Side-chain swaps in a minibinder for a bacterial NUDIX hydrolase

The target is a bacterial NUDIX hydrolase: MTESSGADRADARGSAVPQPGLSRDSGDAWVHAPDGRRYWGRFGAAGLLVHHRRLGVLLQHRAVWSHFGDTWGLPGGARHENETAIEAALREAREEAGVPAHLVQLKFTSLFDLGFWSYTTVVVEAMEEFEPVISDQESIALRWVSADAVTALALHPGFASSWPALRGRLG

The starting minibinder is: LAGLSNAEIARRFMVMVEHAPASPSNFSDELWELVDRFWEAADSAKGPEEKELAYRGKKKYYKKYADYPF

Folding the sequences together gives this model.
């Protein structure tokens, strides 16, 4: 007798099968690690860390229902085919937080590379103040947080792990 | 689910994702049917509204269920 479990079906649908409906390959696909964990984005993912000399860094308070919900992290998501990490981070930050790309300048990038999947933190300097906008339902809040106050927040574990190195490289 | 537009299926999917179990291994057959119908609706999305809802629905799903190291 054949039995199908929910986990088996989710894993099958999480395979790297391309999804139609975007003008570029969205990269919307699961990437399966050897240990069974699943990452999203056939071309990796990227997120944007915006720094402003007076306001600090722009952080996103993640929706409670999300993975590691109710923690603070960065706007981000999967890269599209032929999209650089920088382009992806800016696109996601505009979509999630209203970050105006023309008001920021690249400072540096930081790569977390697993070989089969990667995440790039793209760090930019805001050249003017701007008011972030919650533009989807996945965020509870968006806040400018002084660099010295970041560790006082409940941070997404991946961001928490990267923050010390990122902080040391900010000017 | 029969007779619903792709847009309505996507909207129901996004609401259900918020309330769904933390692990897909605990999904009911009914929840899996909605997941299947959403992916079918997303694959057949036509026009800007359906494509936007497909994009948002997939994003919500992976924000909940992907294993991010960050």

Every structure and binding outcome described here comes from computation, not measurement.

1. The S28K variant is predicted to bind the target worse than the starting design, which remains the incumbent, the best design so far. Binder Ser28 lies in a loop with no stable target contact, yet with lysine there the binder cannot be placed reliably. The contacts do not explain the loss.

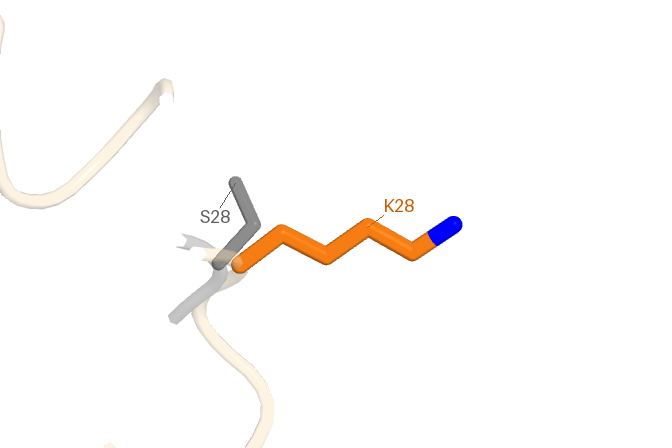
S28K, with the old side chain gray and the new one orange; target residues, blue in close-ups, are here too distant to draw. Only one of the repeated predictions is pictured each time, with dashes for its possible hydrogen bonds; only those that persist from model to model count as bonds in the text.

2. For Y62E, modelled binding is weaker than the incumbent's. Tyr62, in binder helix 3, rests against target Trp40, whereas glutamate leaves the binding geometry uncertain. A negative charge may be unwelcome so near target Glu92.

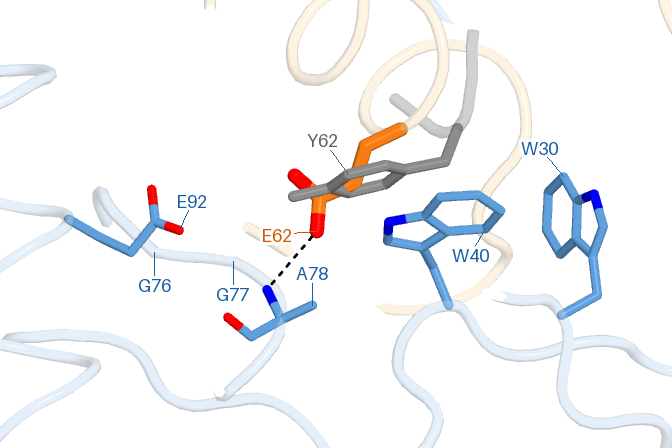
Y62E with target Trp30, Trp40, Ala78 and Glu92.

3. Given Y68N, the variant is expected to surpass the incumbent by a wide margin, and the swap is kept. In the binder's terminal loop, Tyr68 lies against target Trp117. Asparagine preserves that contact, adds one with target Tyr39 and hydrogen-bonds to the backbone of target Trp40. Nearby, binder Ala66 gains a backbone hydrogen bond to target His67. The short amide probably helps seat the loop against the target's main chain.

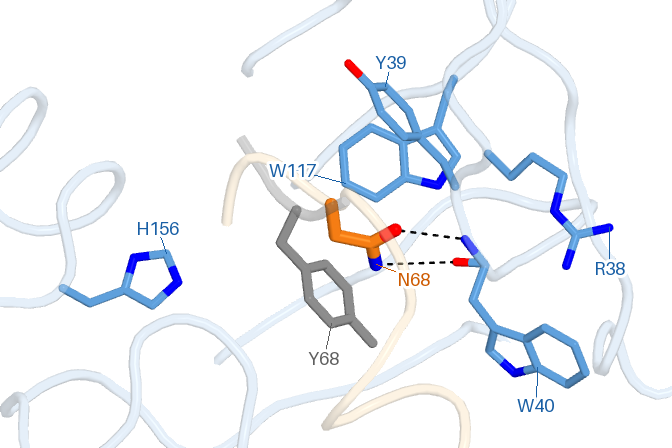
Y68N with target Tyr39, Trp40 and Trp117.

4. K64H seems to hurt predicted binding severely. Lys64, in binder helix 3, leans on target Trp65, and the histidine variant yields no trustworthy complex. Lysine's long, flexible chain may lie along an indole ring in a way that histidine cannot copy.

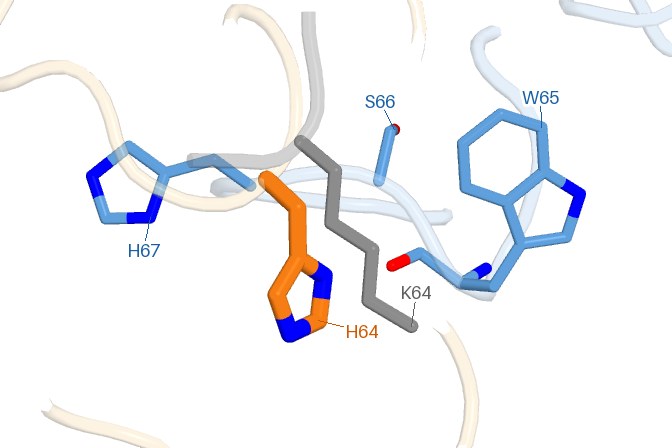
K64H with target Trp65, Ser66 and His67.

5. The computed outcome of D67S is a loss of binding. Binder Asp67, in the terminal loop, touches target Arg37 and Tyr39 and pairs backbone to backbone with target Arg38. Serine retains all this but loses the side-chain hydrogen bond to that arginine's backbone, perhaps for lack of reach.

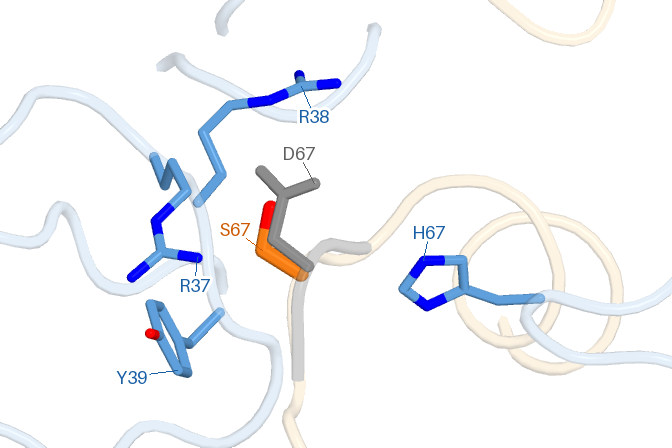
D67S with target Arg37, Arg38 and Tyr39.

6. With K59T, predicted binding goes down sharply. Lys59, in binder helix 3, forms salt bridges with target Glu92, Glu95 and Glu96. With threonine, no dependable docking emerges, plausibly because a short, neutral side chain cannot balance this acidic cluster.

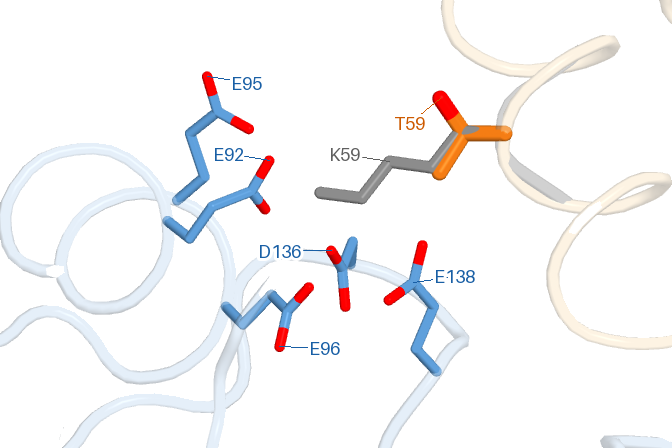
K59T, laid onto the incumbent's pose, with target Glu92, Glu95 and Glu96.

7. The variant combining K64R, N68F and P69G is predicted to bind far worse. In the incumbent, binder Lys64 contacts target Trp65, while binder Asn68 and Pro69 lie against target Tyr39 and Trp117. The variant's placement is uncertain. Phenylalanine lacks asparagine's hydrogen-bonding amide and glycine loosens a backbone that proline restrains, but no single swap can be blamed.

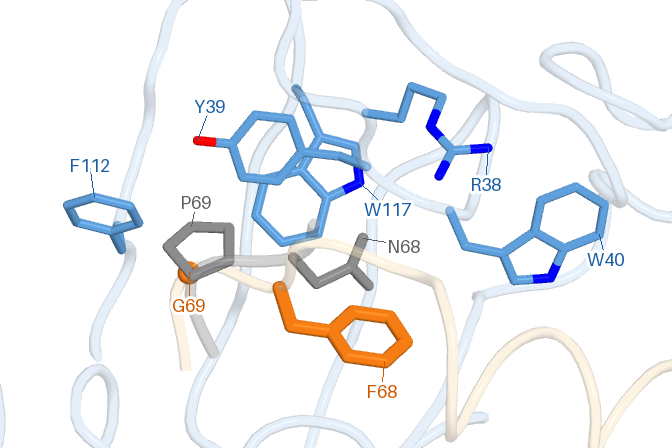
N68F and P69G with target Tyr39, Trp40, Phe112 and Trp117.

8. For D67N, modelled binding is weaker than the incumbent's. Asparagine maintains the hydrogen bonds to target Arg38 but gives up contact with target Tyr39, and binder Ala66 loses its bond to target His67. Since serine also falls short, aspartate's charge may matter beside target Arg37 and Arg38.

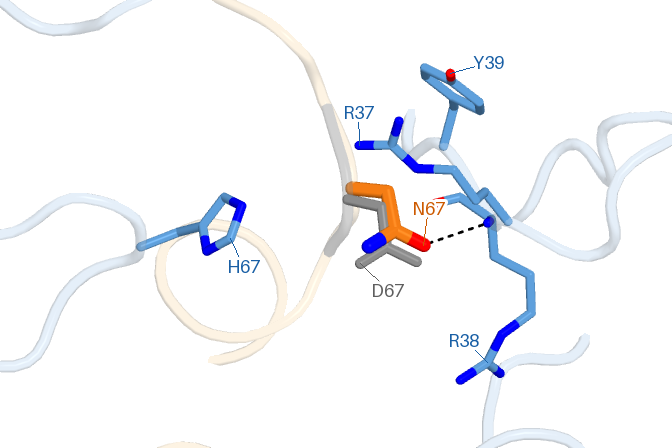
D67N with target Arg37, Arg38, Tyr39 and His67.

9. Given D67R, the variant is expected to fall far short of the incumbent. Where aspartate bonds to the target backbone, arginine leaves the binder without a convincing fit. A long, positive side chain is probably both crowded and repelled next to target Arg37 and Arg38.

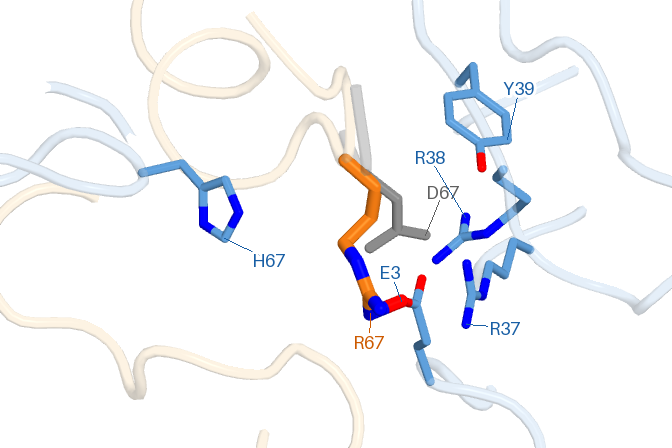
D67R with target Arg37, Arg38 and Tyr39.

10. E18D seems to hurt computed binding badly. Glu18, in binder helix 1, rests on target Trp65, which the shorter aspartate only grazes. The charge is unchanged, so lost packing or aspartate's poorer fit in helices may contribute, though the contacts hardly explain so large a drop.

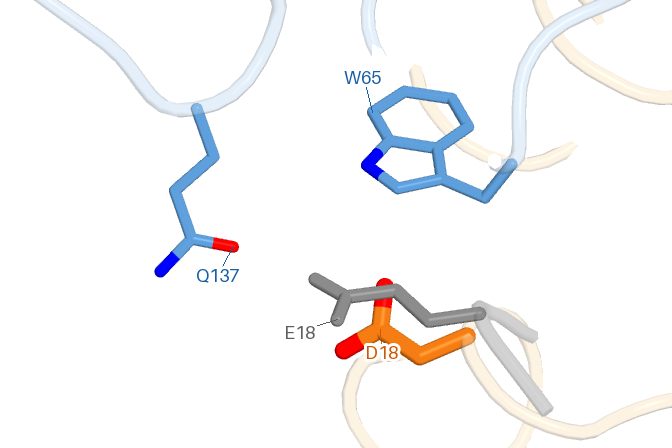
E18D with target Trp65 and Gln137.

11. The predicted outcome of Y61I is a loss of binding. Tyr61, in binder helix 3, sits against target Trp30, while isoleucine meets target Pro18 instead. Salt bridges rearrange elsewhere, and binder Ala66 loses its bond to target His67. A flat aromatic ring appears to suit the tryptophan better than a branched aliphatic group does.

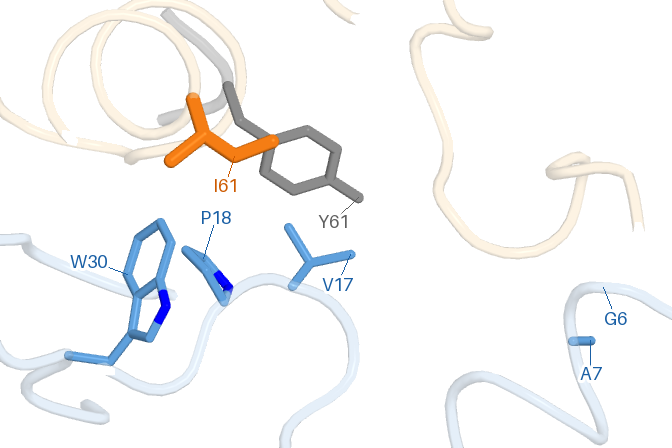
Y61I with target Val17, Pro18 and Trp30.

12. With A66R, modelled binding goes down steeply. Binder Ala66, in the terminal loop, nestles against target Trp30 and bonds through its backbone to target His67. The arginine variant has no reliable binding geometry, suggesting too little room for a large side chain.

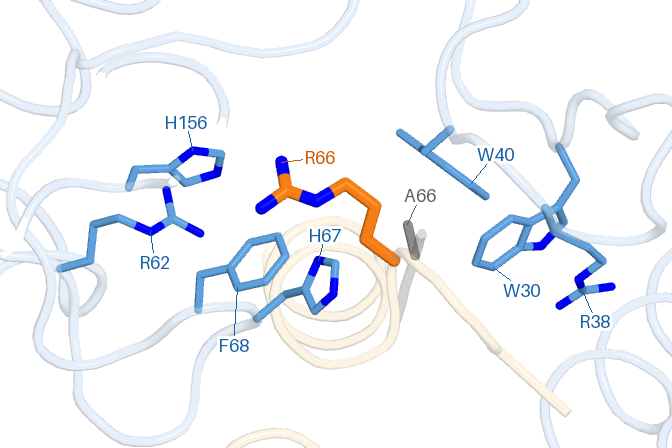
A66R, laid onto the incumbent's pose, with target Trp30, Trp40, Arg62 and His67.

13. The Y62A variant is predicted to bind better and becomes the incumbent, with Y68N retained. Binder Tyr62 contacts target Trp40 and, in the preceding incumbent, hydrogen-bonds to the backbone of target Ala78. Alanine forfeits that bond but still touches the tryptophan, which binder Trp39 and Lys58 now reach too. Removing the ring may let these neighbors close in, without the charge that glutamate brings.

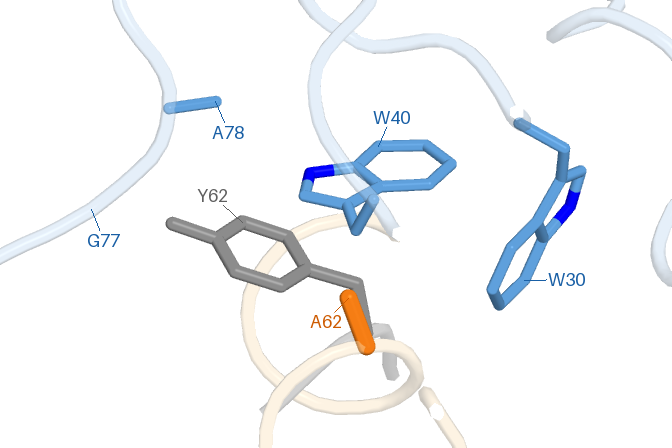
Y62A with target Trp30, Trp40, Gly77 and Ala78.

14. For K59R, computed binding is weaker than the incumbent's. Arginine keeps lysine's salt bridges to target Glu92 and Glu96 but exchanges target Glu95 for Asp136 and Glu138. Positive charge alone seems insufficient: lysine's compact ammonium group may fit the cluster better than a broad guanidinium group.

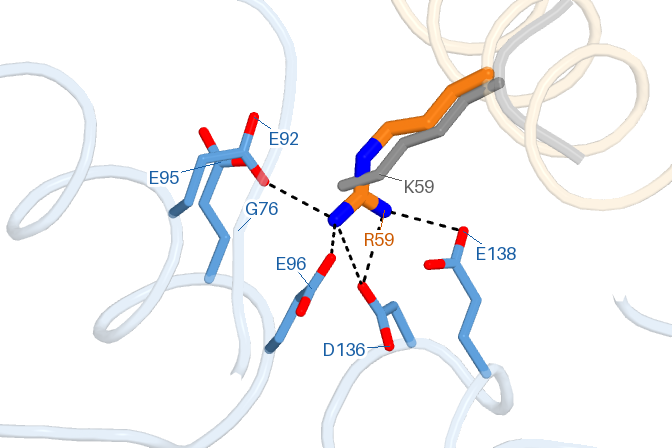
K59R with target Glu92, Glu95, Glu96, Asp136 and Glu138.

15. Given K58L, the variant is expected to fall short of the incumbent. Lys58, in binder helix 3, lies against target Trp40, whereas leucine only brushes it and target Asp28. Binder Trp39 also loses hold of that tryptophan. New contacts with target Ala10 and Pro18 apparently do not compensate.

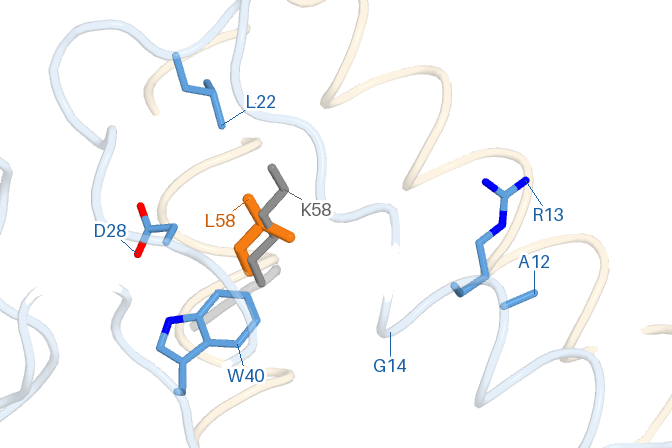
K58L with target Asp28 and Trp40.

16. N68L seems to hurt predicted binding greatly. Leucine loses asparagine's packing against target Tyr39 and Trp117 and its bond to the backbone of target Trp40. The binder shifts, leaving this position only a backbone hydrogen bond to target His156. The two side chains are similar in size, so asparagine's advantage over tyrosine likely depends on its polar amide as well as its compactness.

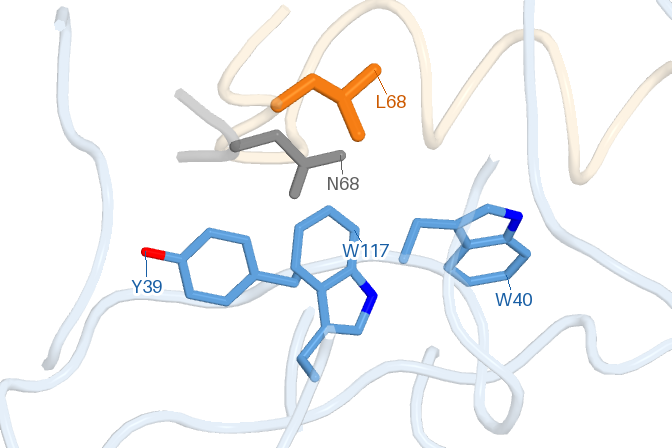
N68L with target Tyr39, Trp40 and Trp117.

17. The modelled outcome of K59L is a large loss of binding. The salt bridges to target Glu92, Glu95 and Glu96 vanish, and leucine scarcely reaches target Trp40. The binder moves, its Tyr55 and Lys63 losing hydrogen bonds to target Glu95 and Gly76, respectively. As with threonine, the missing charge is the likely cause.

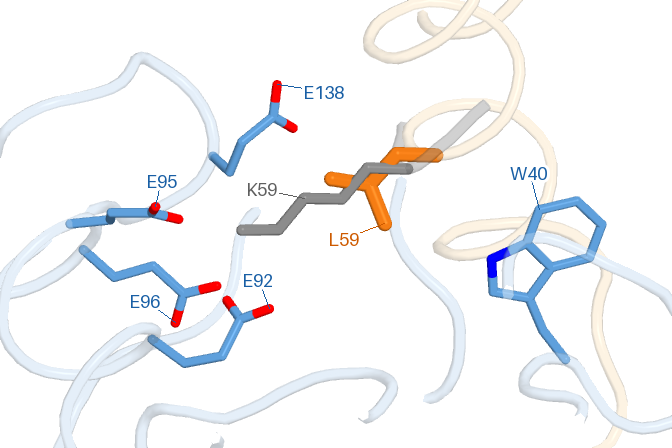
K59L with target Trp40, Glu92, Glu95 and Glu96.

18. With E18A, P24E and K51E together, predicted binding goes up, and all three swaps are kept. In binder helix 1, Ala18 touches target Trp65 as glutamate does. In a binder loop, Pro24 only skims target Arg38, whereas Glu24 forms a salt bridge with it. Position 51, in binder helix 3, has no lasting target contact before or after. The new charge pair is a plausible contributor, but no variant isolates it.

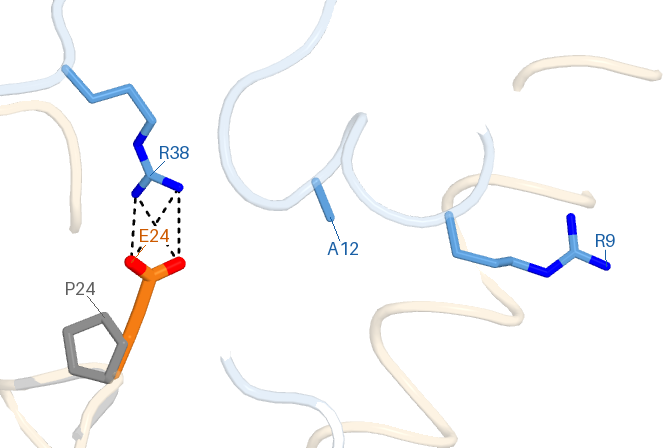
P24E with target Arg9, Ala12 and Arg38.

The best design overall carries E18A, P24E, K51E, Y62A and Y68N. Its interface is modelled with confidence, and it is predicted to bind far better than the starting design.

Its sequence is: LAGLSNAEIARRFMVMVAHAPASESNFSDELWELVDRFWEAADSAKGPEEEELAYRGKKKYAKKYADNPF

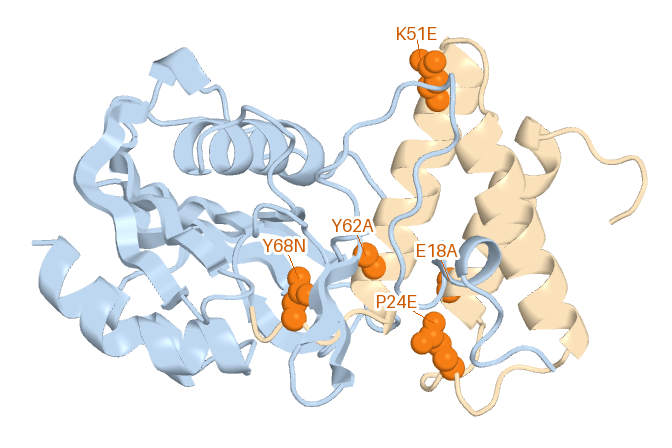
The whole final complex, with the target pale blue, the binder pale orange and the side chains that differ from the start as orange spheres.

Against this target, the predictions favor an interface carried by binder helix 3 and the terminal loop. The target's acidic cluster of Glu92, Glu95 and Glu96 is best met by lysine at binder position 59, supported in the model by binder Tyr55 and Lys63. The target's tryptophans call for close packing: binder Tyr61 and Ala66 against target Trp30, binder Lys58 and a small Ala62 against target Trp40, and binder Lys64 and Ala18 against target Trp65.

In the binder's terminal loop, the predictions favor short polar side chains that bond to the target backbone, aspartate at 67 and asparagine at 68, followed by Pro69 and Phe70 lying on target aromatic rings. Glutamate at binder position 24 may help by pairing with target Arg38. The binder choices to avoid, all predicted to weaken binding, are replacing lysine at 59, even with arginine; hydrophobic or aromatic groups at 68; neutral or positive residues at 67; arginine at 66; and glutamate at 62. Aspartate at 18, lysine at 28, leucine at 58, isoleucine at 61 and histidine at 64 are likewise disfavored.